Interviewer: The target is a bacterial DUF7336 domain-containing protein: MSKVYLLEHYYDYGEESEHQEVRELGVYSTRELAEEARDRYATLPGFRDFPLDCFYISLYTLDEDAGWEEGFHIFWR

The starting nanobody, numbered sequentially along its chain, is: QVQLVESGGGLVQPGGSLRLSCAASGFTFSSSTMTWVRQAPGKGPEWIAVIFISGLTLRTDSTKGRFTISRDNAKNTLYLQMTSLKPEDTALYYCAKKQYGGYGYAEDYRGPGTQVTVSS

Co-folded model of the target and the binder:
């Protein structure tokens, strides 16, 4: 298995955005499967009243030397 | 402010073991996906293992099951247990925290790293 896609739902709330909720929804073998799952979750109570961009699809590449794909970056801080 | 500080690196002989630690502060550690990444001299960064909020882990194939990521939420500490170390594992090892940037885009914040050198 060389690539996996994590589907998450994230939002913040509070007057200073000090509260955060993250839900891990599933891990998928293709981006298309994660997108299909996202679309199904988006119709459910607890998700359907949030913007679609609260869903995050993150790629994890299992191949040697190939860890930098769409949706995942490392920044120096 | 977010702070990640790695420790536990050093010089070790082939076949040896090390346990790396990453002390985290300035954020809710238990609600963050955490990752170990390494960078060997002259090479690009390579992610090694990730631990999700649920506790589920994934590991890169290049370590062939020799490295185990874990976390202790009560101590705000991430761990990497490394065994059967090989010279090709020589690298600077970083922990990283996932940050949700909006519009479905996430990025990592990482610490300064700890050096692991495997040599006889």

None of these binders has been made or tested, and all structures and binding effects are computed predictions.

Can you help me understand how V to F at position 50 affects recognition of the target?

Designer: Predicted recognition suffers, so the starting design remains the parent. This CDR2 substitution replaces a compact branched side chain with a bulky ring. Neither version has a reliable binding pose, so contacts cannot explain the decline.

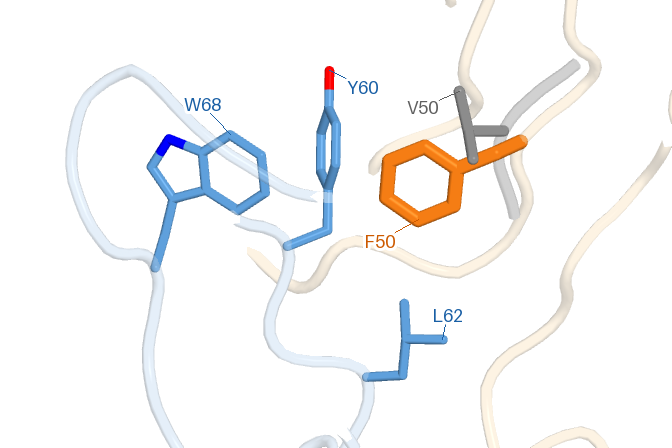
V to F at position 50 near target Y60, L62 and W68, with the old side chain gray, the new one orange and target residues blue. Each close-up shows one of several predicted models, with close polar atoms joined by dashes; the text goes by what most predictions agree on, which may be fewer bonds.

Interviewer: Tell me what Y to H at position 103 does to affinity.

Designer: It leaves predicted affinity about unchanged. The smaller, more polar histidine in CDR3 hydrogen-bonds to target D53, whereas the tyrosine version cannot be placed reliably. That bond brings no clear advantage, and the parent stays.

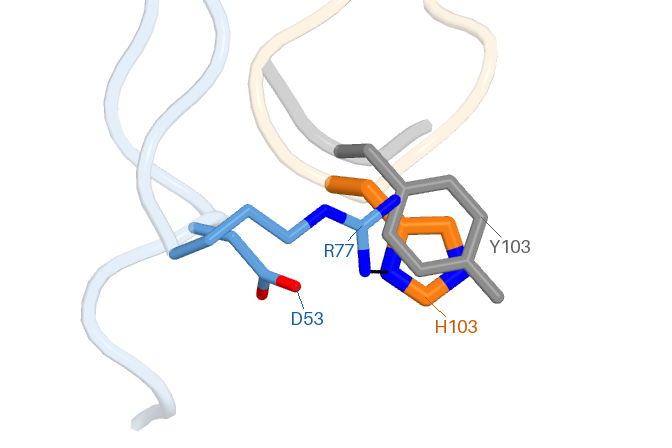
Y to H at position 103, with target D53 and R77.

Interviewer: Characterise the outcome of S to F at position 54 with Y to Q at position 100.

Designer: Impaired binding is predicted, and neither is kept. CDR2 trades a small hydroxyl side chain for a hydrophobic ring, while CDR3 trades a ring for an amide. With both poses uncertain, the cause is unclear.

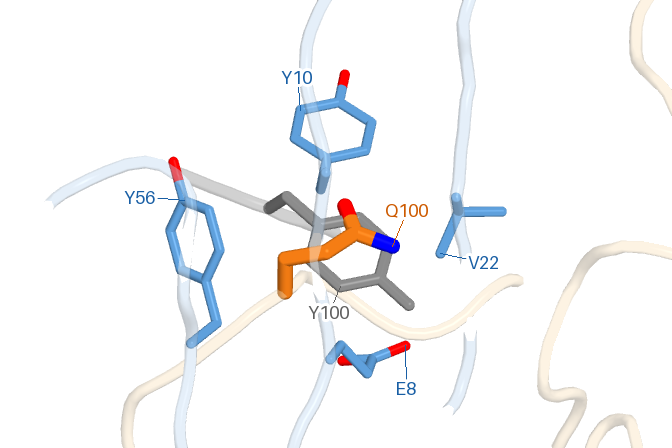
Y to Q at position 100, with target E8, Y10, V22 and Y56.

Interviewer: Following F to Y at position 52, Y to L at position 100 and Y to K at position 103, how does the mutant compare with the parent?

Designer: It is predicted to bind worse and is set aside. CDR2 gains a hydroxyl, and CDR3 loses two rings and acquires a positive charge. Again there is no dependable pose to interpret.

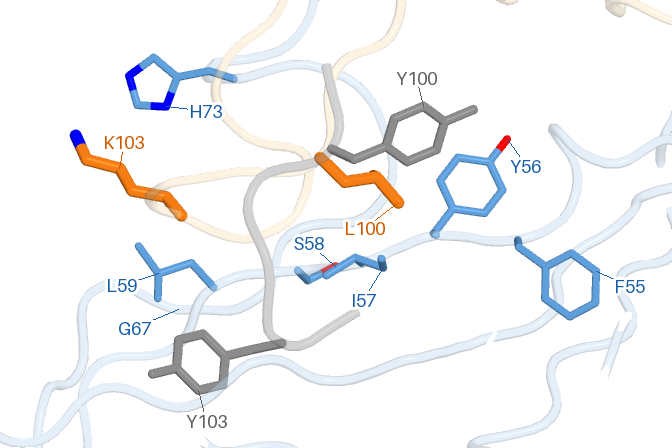
Overlay of Y to L at position 100 and Y to K at position 103, with target F55 through L59, G67 and H73.

Interviewer: How does G to L at position 101 affect recognition?

Designer: Predicted recognition improves, and this mutant becomes the parent. It has a well-defined pose, although the new CDR3 leucine only grazes target Y56. So little contact hardly explains the gain. Replacing flexible glycine may instead steady the loop in a useful shape.

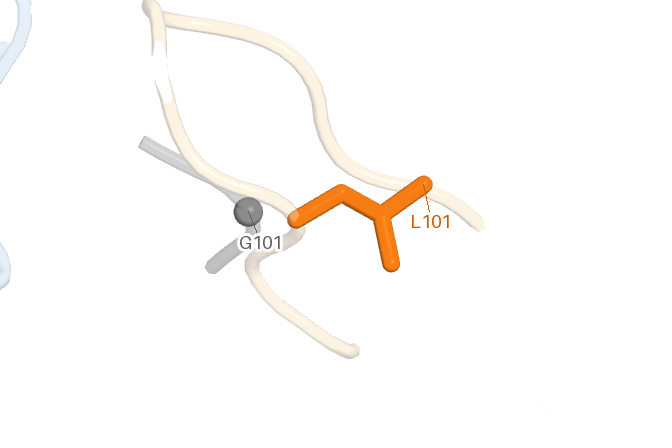
Overlay of G to L at position 101, with no target residue near enough to draw.

Interviewer: What does Y to I at position 100 do to affinity?

Designer: It lowers predicted affinity sharply, so tyrosine stays. In the parent, binder Y100 hydrogen-bonds to target E8 and nestles against target E8, Y10, V22 and Y56. Isoleucine offers neither the hydroxyl nor the broad ring, and the pose becomes uncertain. This partly acidic, partly aromatic patch probably suits both features.

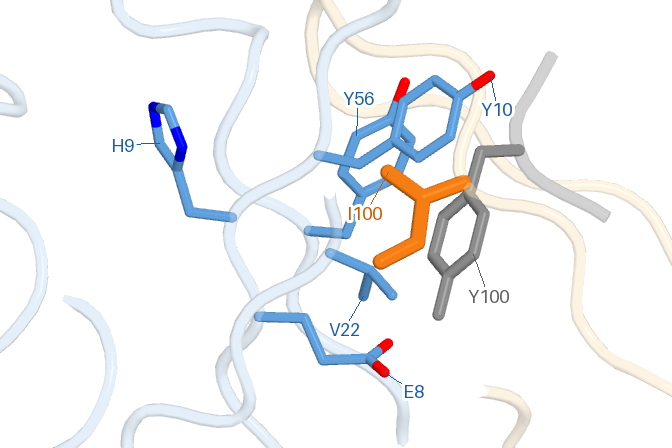
Overlay of Y to I at position 100, with target E8, H9, Y10, V22 and Y56.

Interviewer: Characterise the outcome of V to M at position 50, F to V at position 52 and Y to K at position 103.

Designer: Impaired binding in the model, so the parent stands. Its V50 rests against target Y60, its F52 against target L6, E24, V27 and Y60, and its Y103 skims target D53 and Y56. The mutant has no reliable pose. Shrinking the well-surrounded F52 is a plausible cause, but it is not isolated.

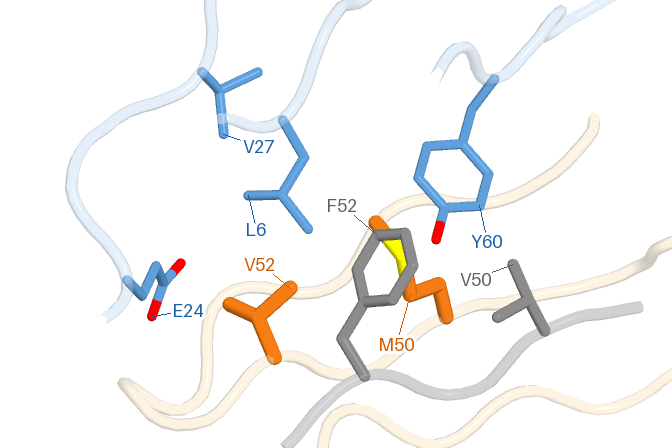
F to V at position 52 and V to M at position 50, with target L6, E24, V27 and Y60.

Interviewer: Following Y to P at position 103, how does binding compare with the parent's?

Designer: It is expected to be weaker, and proline is dropped. The tyrosine only brushes target D53 and Y56, yet with proline the pose is uncertain. Proline restricts the backbone and removes its amide hydrogen, so it may distort CDR3 here.

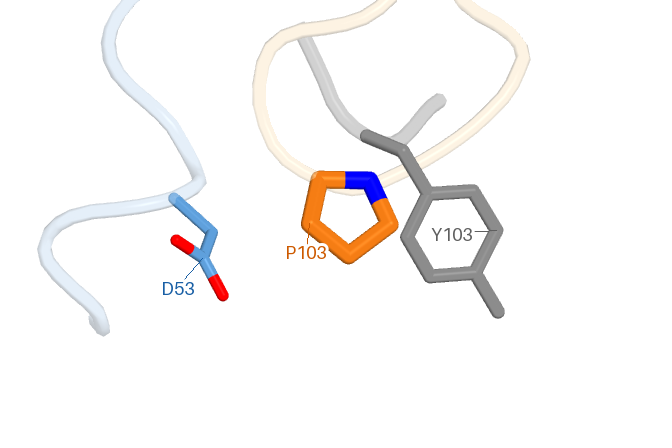
Y to P at position 103, with target D53.

Interviewer: Help me understand recognition after F to V at position 29 and Y to H at position 103.

Designer: Predicted recognition improves, and both carry forward. The pose shifts, and binder H103 lies against target D53 and hydrogen-bonds to it, replacing the tyrosine's glancing contacts. Position 29, in CDR1, has no consistent target contact before or after. Histidine alone makes little difference in the starting design, so neither substitution can claim the gain.

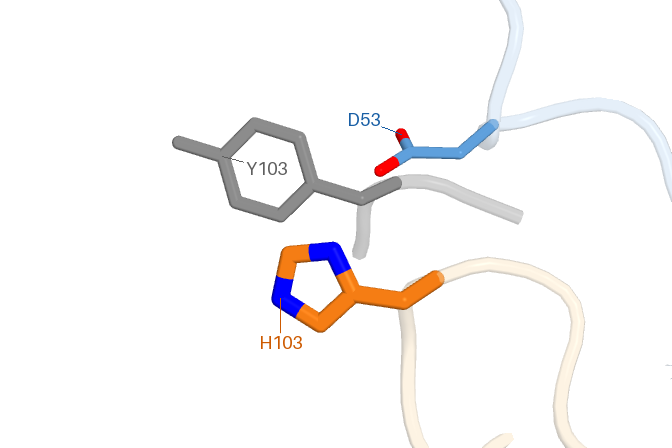
Y to H at position 103, with target D53.

Interviewer: Tell me what S to R at position 32 and Y to Q at position 105 do to affinity.

Designer: They raise predicted affinity, giving a new parent with a shifted pose. Where the CDR1 serine has no steady contact, the longer arginine hydrogen-bonds to target Q20 and leans on target V22. In CDR3, glutamine keeps the tyrosine's faint contact with target Y56 but loses that with H73. The arginine's reach may account for the gain, though the substitutions are not separated.

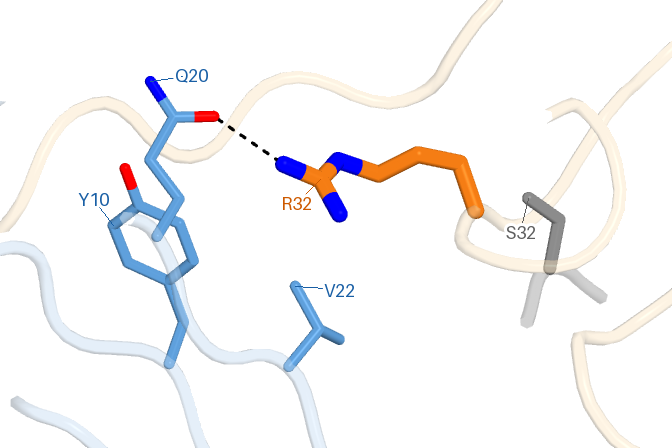
S to R at position 32, with target Y10, Q20 and V22.

Interviewer: Characterise the outcome of S to V at position 31 with S to N at position 54.

Designer: Impaired binding is predicted, so both serines stay. Either residue at CDR1 position 31 only grazes target V22. Binder N54 keeps the backbone hydrogen bond to target E24 but loses the one from serine's hydroxyl. The pose shifts, N54 meets target F75, and binder D61 gains a backbone hydrogen bond to target D63. Those additions may not make up for a hydroxyl well placed beside a carboxylate.

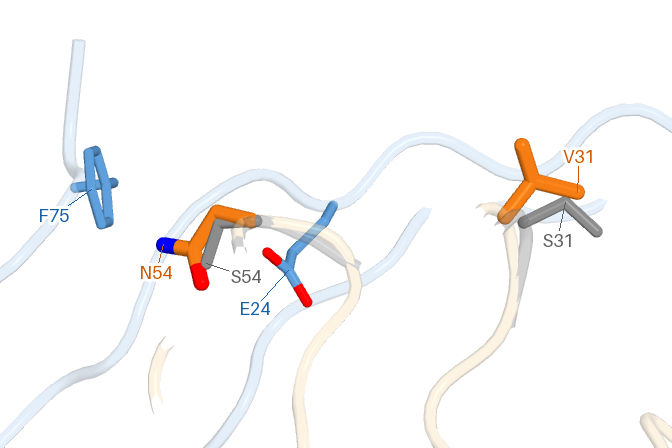
Overlay of S to N at position 54 and S to V at position 31, with target E24 and F75.

Interviewer: Following L to T at position 56, G to P at position 102 and H to Y at position 103, how does the mutant compare?

Designer: It is predicted to bind better and becomes the parent. Local contacts do not explain this. CDR2 position 56 loses light contact with target V27 and W76, CDR3 position 102 loses its backbone hydrogen bond to target Y56, and the restored Y103 merely brushes target D53 without bonding.

However, the pose shifts. Framework P45 now meets target I74, and framework D61 rests against target L62, their backbones hydrogen-bonded. Proline might stiffen CDR3 in a shape that favors this arrangement, but its share is unknown.

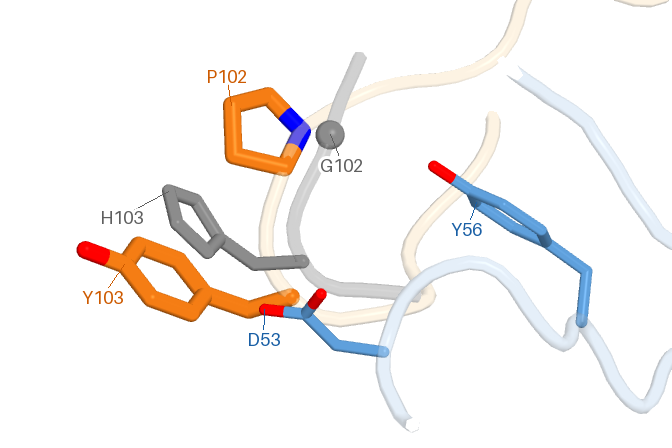
Overlay of H to Y at position 103 and G to P at position 102, with target D53 and Y56.

Interviewer: How do R to S at position 32 and L to Y at position 101 affect recognition?

Designer: Predicted recognition suffers greatly, and the parent stays. The short serine loses arginine's bond to target Q20 and its contact with V22. Binder Y101 retains leucine's backbone hydrogen bond to target Y56. Elsewhere, binder P45 and Y109 lose their packing against target I74 and R77, respectively. Removing arginine probably hurts, but the bulkier tyrosine may too.

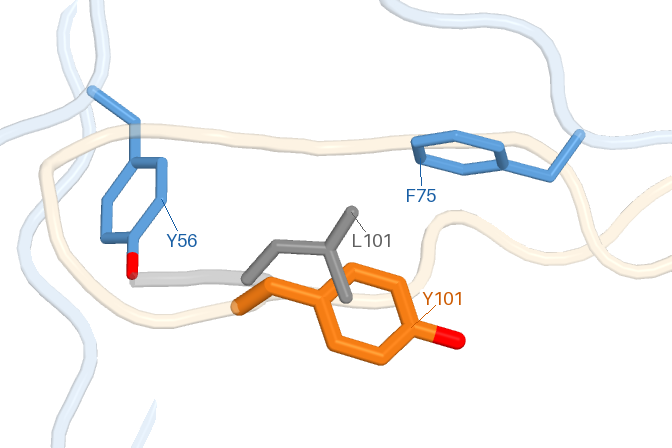
L to Y at position 101, with target Y56 and F75.

Interviewer: What do R to S at position 32, L to Y at position 101 and D to L at position 108 do to affinity?

Designer: They lower predicted affinity steeply, and none is kept. Position 32 again loses target Q20 and V22, while position 101 keeps its backbone bond. In CDR3, aspartate skims target F72, I74 and F75, whereas hydrophobic leucine settles against I74. Binder V37 also gains contact with target W76, but the added packing does not rescue the other two substitutions.

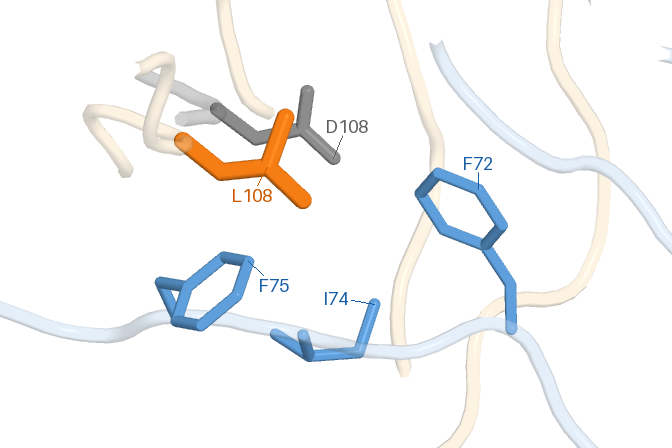
D to L at position 108, with target F72, I74 and F75.

Interviewer: Characterise the outcome of Y to I at position 100 with L to R at position 101.

Designer: Severely impaired binding is predicted, so the parent stands. With no reliable pose, nothing clearly replaces Y100's contacts around target E8 or L101's backbone bond to target Y56. Isoleucine alone is very damaging in an earlier parent, so arginine need not be responsible.

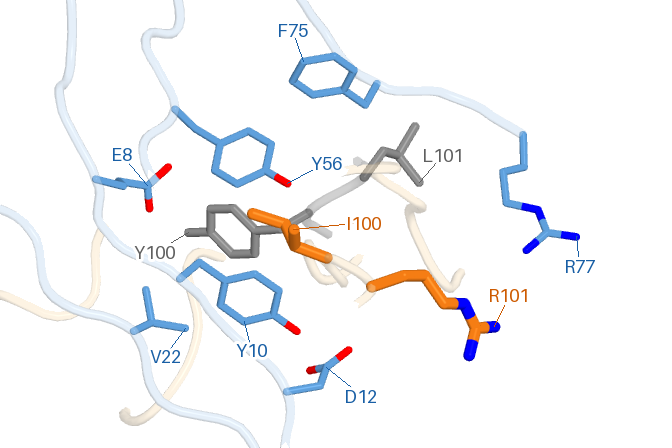
Y to I at position 100 and L to R at position 101, with target E8, Y10, D12, V22, Y56, F75 and R77.

Interviewer: Following R to Y at position 32, how does the mutant compare with the parent?

Designer: It is predicted to bind comparably, and arginine is retained. Tyrosine likewise hydrogen-bonds to target Q20 and lies against V22, while binder K98 gains contact with target F72. This suggests that reach and a polar tip matter more here than positive charge.

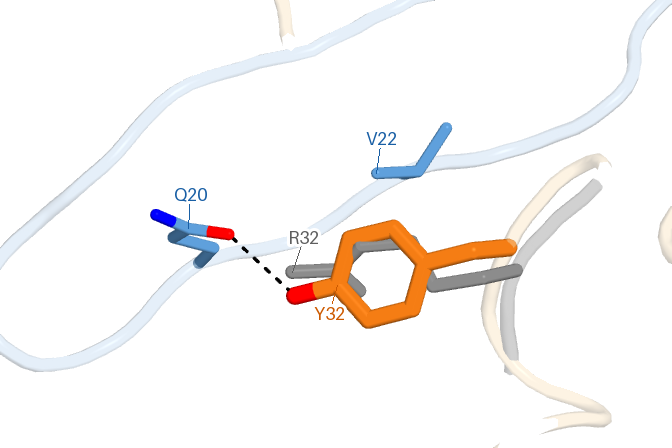
R to Y at position 32, with target Q20 and V22.

Interviewer: Help me understand recognition after S to N at position 54 and D to V at position 108.

Designer: Predicted recognition suffers badly, and neither is kept. Position 54 again loses its side-chain bond to target E24, retaining the backbone one. Binder V108 replaces aspartate's faint contacts with packing against target W68 and a bond between its backbone and that of target H73. Binder T33, I53 and T60 gain packing against target L6, E24 and L62, respectively.

But binder T33 loses its hydrogen bond to target E8, and binder F52 and L58 both come off target Y60. These losses seem to outweigh the gains, though neither substitution is isolated.

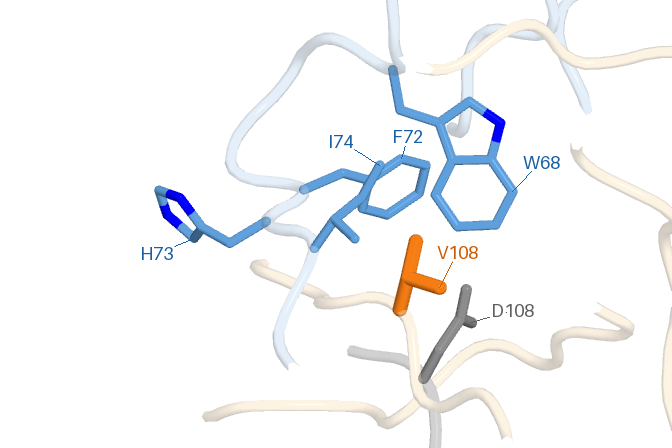
D to V at position 108, with target W68, F72, H73 and I74.

Interviewer: Which design comes out best overall?

Designer: The current parent, which has a confidently modelled interface and far better predicted binding than the start. It carries F to V at position 29, S to R at 32, L to T at 56, G to L at 101, G to P at 102 and Y to Q at 105.

Its sequence is: QVQLVESGGGLVQPGGSLRLSCAASGFTVSSRTMTWVRQAPGKGPEWIAVIFISGTTLRTDSTKGRFTISRDNAKNTLYLQMTSLKPEDTALYYCAKKQYLPYGQAEDYRGPGTQVTVSS

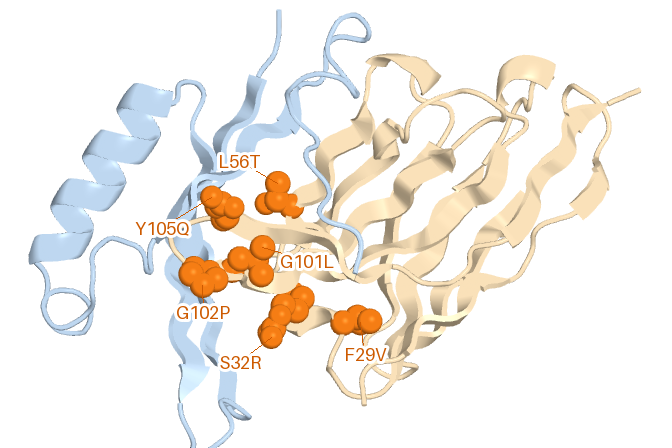
The whole final complex, with the target pale blue, the binder pale orange and side chains that differ from the start as orange spheres.

Interviewer: What does this target want from a binder?

Designer: The predictions favor polar partners for the glutamates on its strands. Binder T33, K98 and Y100 engage target E8, with Y100's ring covering the neighboring patch, and binder S54 offers a small hydroxyl to target E24. Position 32 suits a long, polar-tipped residue, arginine or tyrosine, that reaches target Q20 and V22.

They also favor hydrophobic side chains around target Y60, supplied by binder W47, V50, F52 and L58. Framework P45, D61 and K64 extend the interface to target I74, L62 and E64, the last through a salt bridge. In CDR3, leucine is preferred to glycine at position 101.

The predictions argue against isoleucine at 100 and proline at 103. Less certainly, because the evidence comes from combined substitutions, they discourage shrinking positions 32 or 52, enlarging 54, or adding hydrophobic contacts at 108 at the expense of those on the target's strands.